# Designing a minibinder against FliJ

Our target is the flagellar protein FliJ from the Telluria group, and our binder has 63 residues.

Target sequence: MSGARFRYALEPILLTRRWDHDALLGELAERNVAIRQQQEAIGALQAQSEQLALEWAGVCASGQALPVERFARTTRYLSQLAGQVRAEQAALAQLQAGRDELVDRVMASQRAIEAVEEHRDEMKAKFVQLRLSGDFKIADDQWNTLHAGTTT

Starting binder: MERAIRVLKRLKASNARAYRRARRRLKASGDGDERDDNRALMADLAAKVAFIIELIKLARQMN

In silico complex, binder last:
Amino acid sequence: MSGARFRYALEPILLTRRWDHDALLGELAERNVAIRQQQEAIGALQAQSEQLALEWAGVCASGQALPVERFARTTRYLSQLAGQVRAEQAALAQLQAGRDELVDRVMASQRAIEAVEEHRDEMKAKFVQLRLSGDFKIADDQWNTLHAGTTT
Amino acid sequence: MERAIRVLKRLKASNARAYRRARRRLKASGDGDERDDNRALMADLAAKVAFIIELIKLARQMN
Repeated sequence: MSGARFRYALEPILLTRRWDHDALLGELAERNVAIRQQQEAIGALQAQSEQLALEWAGVCASGQALPVERFARTTRYLSQLAGQVRAEQAALAQLQAGRDELVDRVMASQRAIEAVEEHRDEMKAKFVQLRLSGDFKIADDQWNTLHAGTTT
Repeated sequence: MERAIRVLKRLKASNARAYRRARRRLKASGDGDERDDNRALMADLAAKVAFIIELIKLARQMN
């Protein structure tokens, strides 16, 4: 397009907000990885506990006399695993709450960018209108100048 | 843990039925050796039912 181009006065602010937004998206991605890893850890503990419980169900089905001392140790260990699962689930809930807060910040950051972009669009539209009006005036002035010497 | 709970409930019921069968034999028994065998079996089955109940409780805590 011809030599006059639109220059947005608040472009540095828009760039800074986009950079901050990208940083927030990076934090959100890291938080989602941590949540996924925590979910996998909980699942592994639950799978280990289920396998042990089913193994001992088989002992109870076997017709053999119950090995009381070994069974007592196993139930104590399963109780410890249950406590650990509860602790890890509480930690997961905290991670998820933090992720939810971060999502709110991402949404607010997006709205801030959109507000600046709307302002930029308005200023660009005004610039284009002024340029069109100026082009018509230049054409009129050139016509008048060319014919000014013939009116006497 | 839902699969483990289902299996444990089935085994609890099976062992409880076996306990009741042994109790009926004890009531009908006139033989000393058979009475002692039924008493021992009832004690073992009661212990197994008690442990299965505890395992179900622990499994539910993990859900």

The site spans two target helices, roughly Q46 to A61 and F71 to Q89, and the loop between them. Below, residues belong to the binder unless marked as the target's. All structures and outcomes are computed, with no experiment to confirm them.

## 1. L58F and N63M

L58, in the second helix, rests on target L78 and S79, while terminal N63 grazes target Q89. What affinity change should we expect from L58F with N63M?

Result: A predicted increase, and both mutations stay. F58 meets target S49, L78 and L81, while M63 only brushes target Q46. The new packing may help, though neither mutation is tested alone.

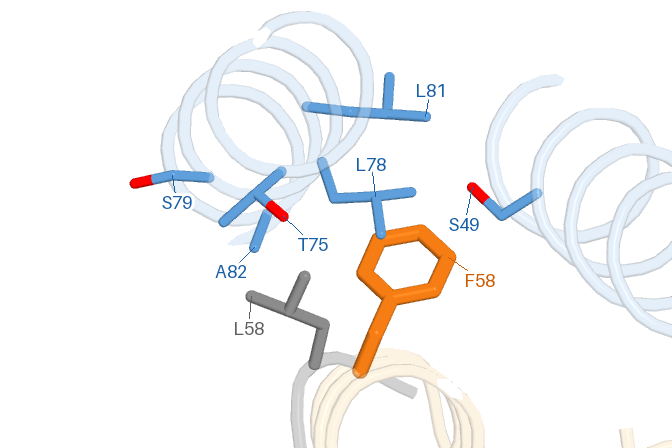
L58F near target S49, L78 and L81, with the old side chain gray, the new one orange and target residues blue. Only one of the repeated predictions is pictured each time, with dashes for its possible hydrogen bonds; the description keeps to bonds found in a majority of the models.

## 2. L11V and A59L

L11, in the first helix, touches target A57 and A61; A59 has no stable contact. Would L11V with A59L be an upgrade?

Result: Yes, a predicted upgrade, and both carry forward. V11 sits against target C60 and A61, L59 reaches target S49 and A53, and N15 gains a hydrogen bond to the target C60 backbone. Perhaps valine allows a closer approach while leucine fills a gap.

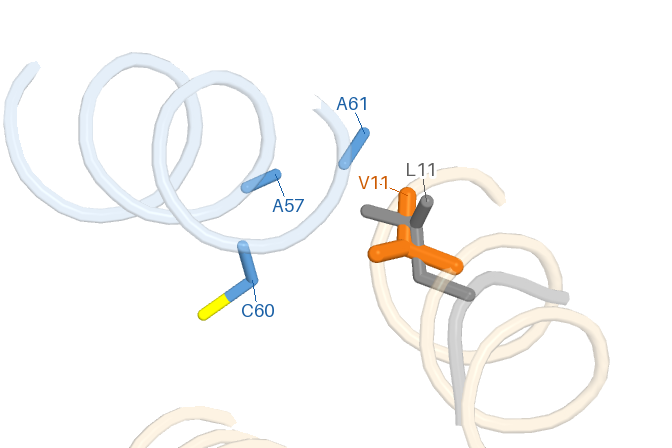
L11V beside target A57, C60 and A61.

## 3. A4R and I52F

A4 lies against target E50 and L54, and I52 against target C60. How would you characterise the effect of A4R with I52F?

Result: Strongly unfavourable for predicted binding. R4 meets target A53 and L54, and F52 keeps target C60, but the binder shifts and V7 loses target L54. These positions may lack room for bulk.

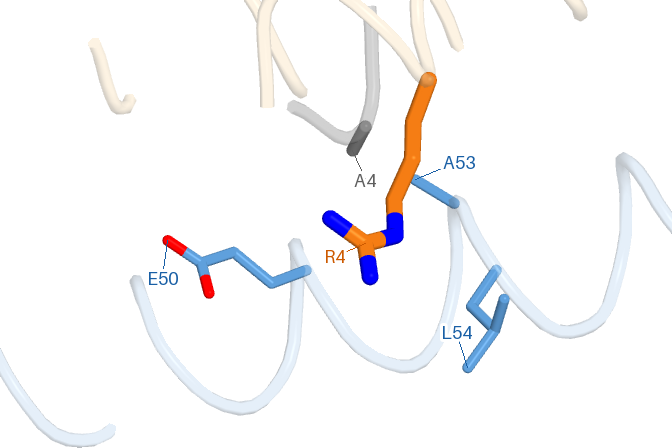
A4R beside target E50, A53 and L54.

## 4. F58Y and L59F

F58 contacts target S49, L78, L81 and A82; L59 contacts target S49 and A53. Can we order F58Y with L59F without worrying about binding?

Result: No, binding is predicted to drop. Y58 touches only target L78 and S79, while F59 adds target E50. Either the hydroxyl or the extra ring could disturb the fit.

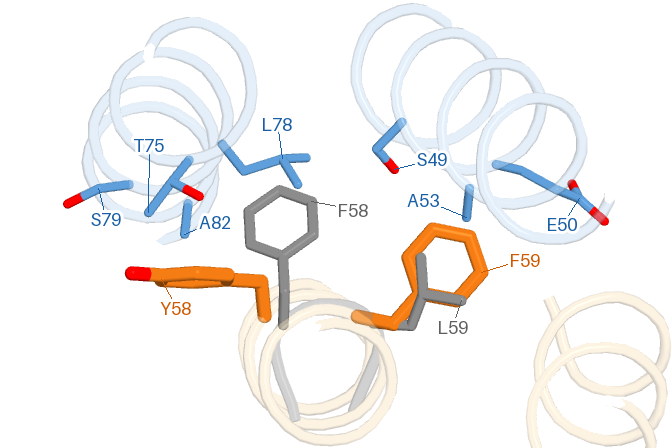
F58Y and L59F among target S49, E50, A53, L78 and S79.

## 5. N15I, D44F and M62H

N15, D44 and M62 hydrogen-bond to target C60, L66 and Q46, respectively, and M62 also touches target S49 and V85. Does a candidate with N15I, D44F and M62H bind more or less avidly than the best design so far?

Result: Far less avidly, by prediction. I15 and F44 have side chains that cannot hydrogen-bond, and H62 moves to target A82 and R86. New bonds, including one to target R86, apparently fail to replace those lost.

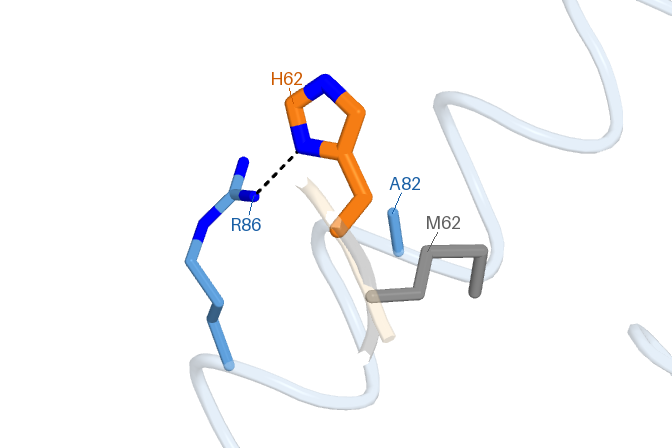
M62H near target A82 and R86, with the old binder laid onto the new pose.

## 6. L8Y and Q61W

L8 rests on target A57, while Q61 skims target A82 and R86. Would L8Y with Q61W tighten or loosen the grip?

Result: The computed grip loosens greatly. The binder cannot be placed reliably, so contacts offer no explanation.

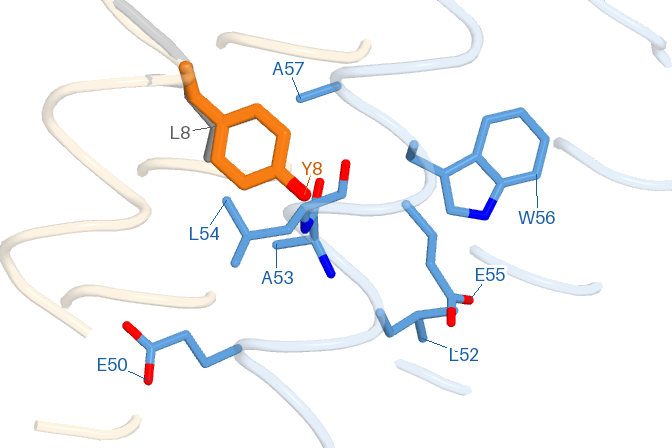
L8Y near target A53, L54 and A57, with the candidate laid onto the earlier pose.

## 7. A4G and F58R

A4 still touches target E50 and L54, and F58 the patch around target L78. What should A4G with F58R do to affinity?

Result: No predicted change to speak of, so we keep candidate 2. G4 has a backbone hydrogen bond to target E50. R58 lies along target L78 and hydrogen-bonds to target S79, which may offset the lost packing.

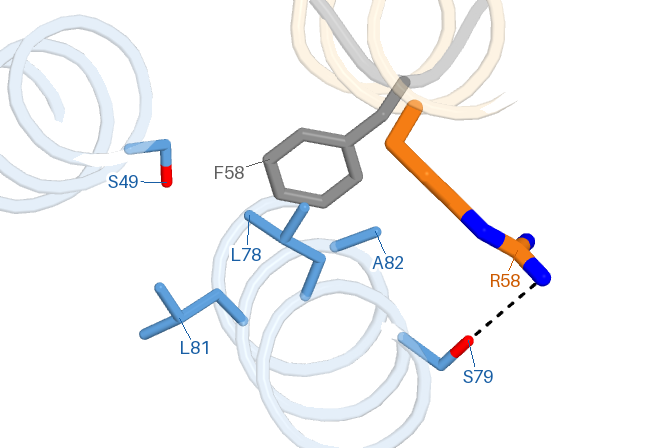
F58R beside target L78 and S79.

## 8. A47L, F51S and F58I

A47 grazes target L66, F51 meets target W56 and F71, and F58 covers the target L78 patch. Suppose we swap in A47L, F51S and F58I: is that an upgrade?

Result: Yes, modelled binding improves, making this the best design so far. L47 remains peripheral, S51 keeps both partners and hydrogen-bonds to target W56, and I58 touches target T75 and L78. E54 gains target F71, and L55 gains target W56 and F71. Smaller side chains may let these neighbours reach the target's rings.

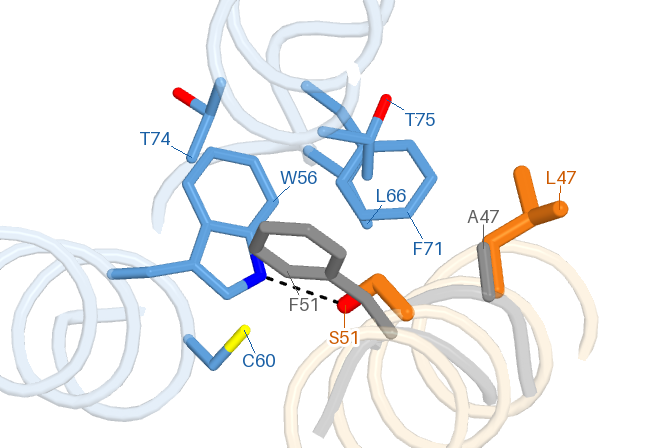
F51S and A47L near target W56, L66 and F71.

## 9. M1H, L55Y and M62L

M1 contacts target Q46 and E50; L55 touches target W56, F71 and L78; M62 spreads across both target helices. How would you describe the effect of M1H, L55Y and M62L?

Result: Unfavourable, as predicted binding suffers. Y55 adds target T74 and T75, but H1 loses the bond to target E50, and L62 retains only target A82 and V85. Branched leucine may lack methionine's flexible reach.

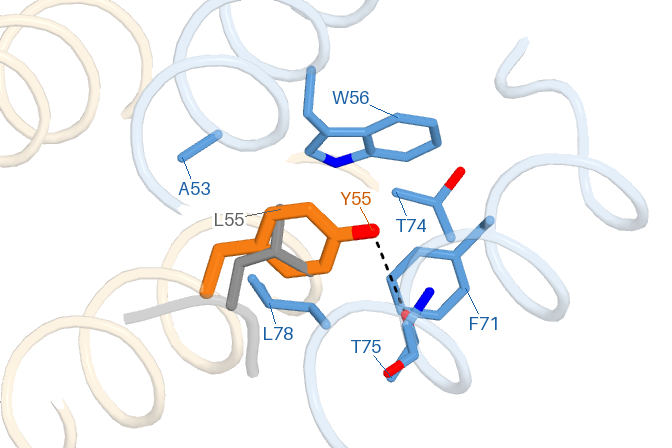
L55Y among target W56, F71, T74, T75 and L78.

## 10. R3L, V11L and K48Y

R3 skims target E50 and L54, and V11 touches target C60 and A61. K48 lies across target C60 and L66 and hydrogen-bonds to the target Q64 backbone. Can we safely order R3L, V11L and K48Y together?

Result: No, expected binding falls sharply. L3 stays marginal, L11 adds target A57, and Y48 preserves lysine's contacts. However, N15 and D44 lose their bonds to the target backbone, possibly displaced by the added bulk.

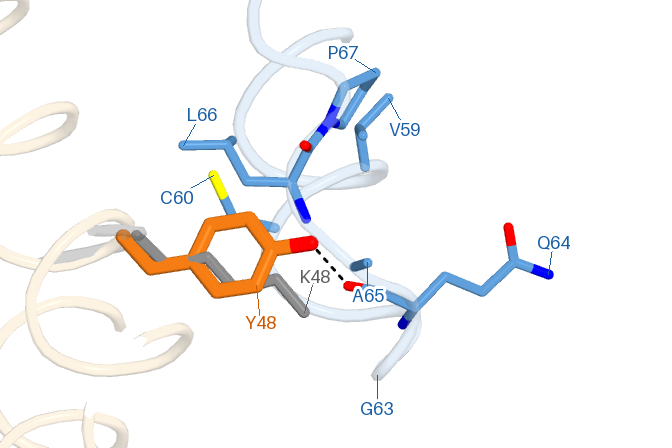
K48Y beside target C60, Q64 and L66.

## 11. V11I and L59Y

V11 faces target C60 and A61, and L59 faces target S49 and A53. Would V11I with L59Y bind more or less avidly?

Result: Less avidly, as modelled. I11 keeps its partners and Y59 adds target E50 and L78, but M1 loses its bond to target E50. Larger side chains may fit less well despite touching more.

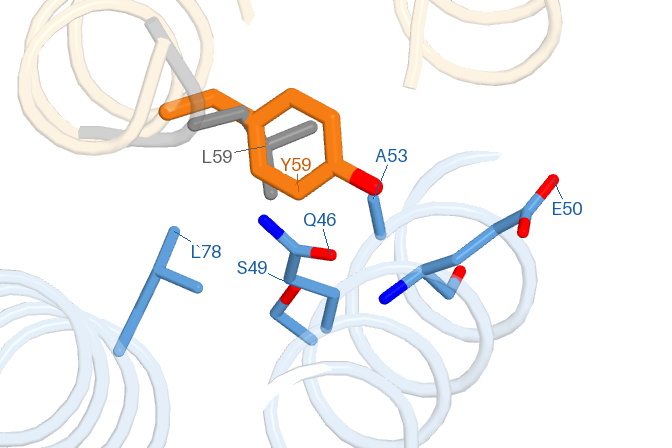
L59Y among target S49, E50, A53 and L78.

## 12. D44N and S51F

D44 touches target A65 and bonds to the target L66 backbone; S51 engages target W56 and F71. Do D44N and S51F tighten or loosen the grip?

Result: Neither, by prediction, so candidate 8 stays. N44 preserves the bond. F51 adds target C60 and L66 while L55 loses its packing, plausibly an even trade.

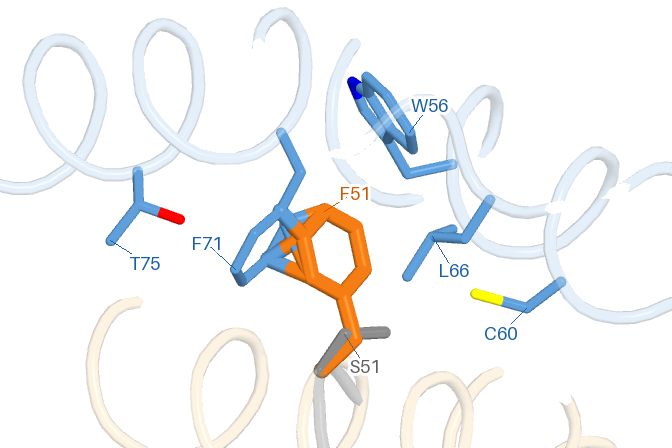
S51F among target W56, C60, L66 and F71.

## 13. V11F and L59I

Again, V11 sits on target C60 and A61, and L59 on target S49 and A53. What affinity change do you expect from V11F with L59I?

Result: A large computed decrease. I59 keeps its partners, but F11 trades target C60 for A57, and N15 loses its hydrogen bond. The ring probably crowds this close approach.

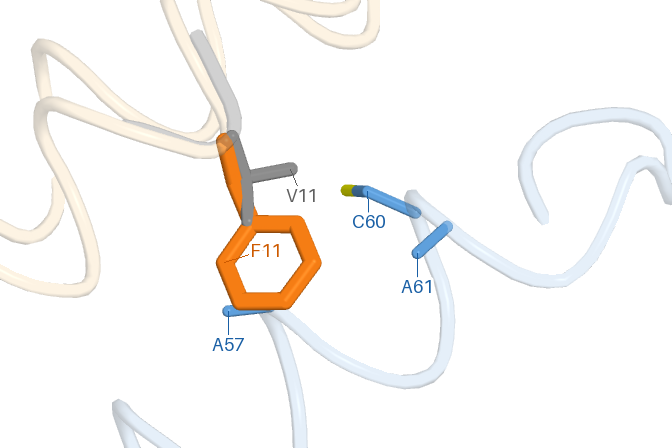
V11F beside target A57, C60 and A61.

## 14. K48M and I58Q

K48 contacts target C60, Q64 and L66, while I58 touches target T75 and L78. Would K48M with I58Q be an upgrade?

Result: No, a steep predicted downgrade. Q58 meets target L78 and S79. M48 keeps its packing but loses the bond to target Q64, and D44 releases the target loop too, suggesting that lysine's polar tip matters.

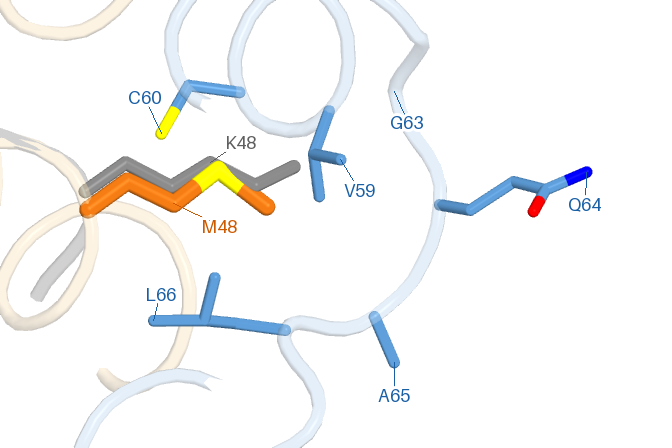
K48M beside target C60, Q64 and L66.

## 15. R3K and E54Q

R3 brushes target E50 and L54, and E54 leans on target F71. How would you characterise R3K with E54Q?

Result: Neutral, with predicted binding essentially unaltered, so neither is kept. K3 stays peripheral and Q54 still meets target F71, so the negative charge seems dispensable.

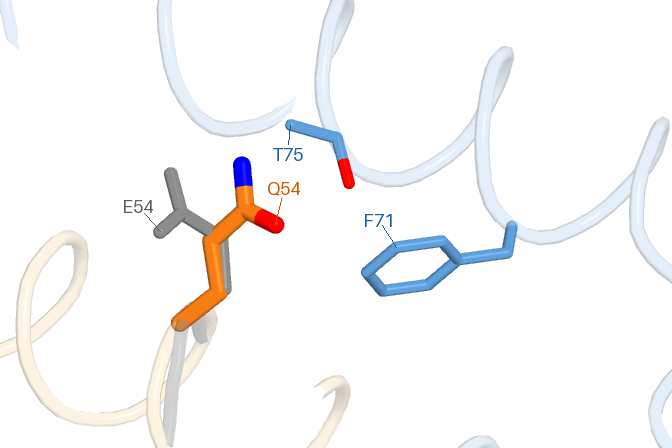
E54Q near target F71 and T75.

## 16. L55F and L59I

L55 contacts target W56, F71 and L78; L59 contacts target S49 and A53. Can we order L55F with L59I without losing binding?

Result: Yes, binding is expected to hold steady, though neither is adopted. F55 adds target T74 and T75, while I59 only grazes target A53 and L78. Gain and loss may cancel.

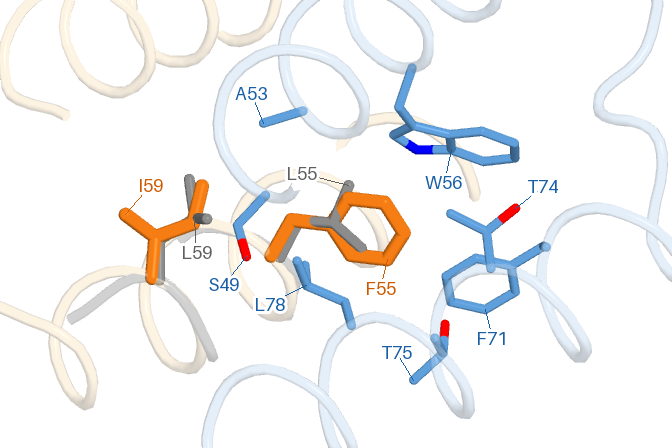
L55F and L59I among target A53, W56, F71 and L78.

## What the target wants

Candidate 8 is the overall best, with far better predicted binding than the start and a confidently modelled interface. It carries L11V, A47L, F51S, L58I, A59L and N63M.

Final binder: MERAIRVLKRVKASNARAYRRARRRLKASGDGDERDDNRALMADLALKVASIIELIKILRQMM

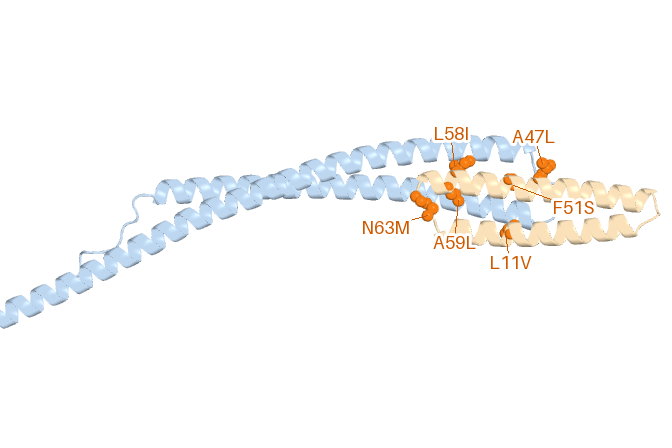
The final complex, with the target pale blue, the binder pale orange and side chains that differ from the start as orange spheres.

Because mutations come in groups, each positional preference is an inference. Around the target loop, the predictions favour side chains that hydrogen-bond to its backbone: asparagine at binder position 15, aspartate or asparagine at 44, and lysine at 48. Along the binder's first helix, they favour a small residue at 4, leucine at 8 and valine at 11.

Against the target's helices, they favour nonpolar packing from I52, L55, I58, L59 and flexible M62, with S51 beside target W56. Some combinations tolerate phenylalanine at 51 or 55, or arginine at 58. The predictions discourage added bulk at 4, 8, 11 and 52, aromatic rings at 59, and mutations that sacrifice hydrogen bonds to the target backbone.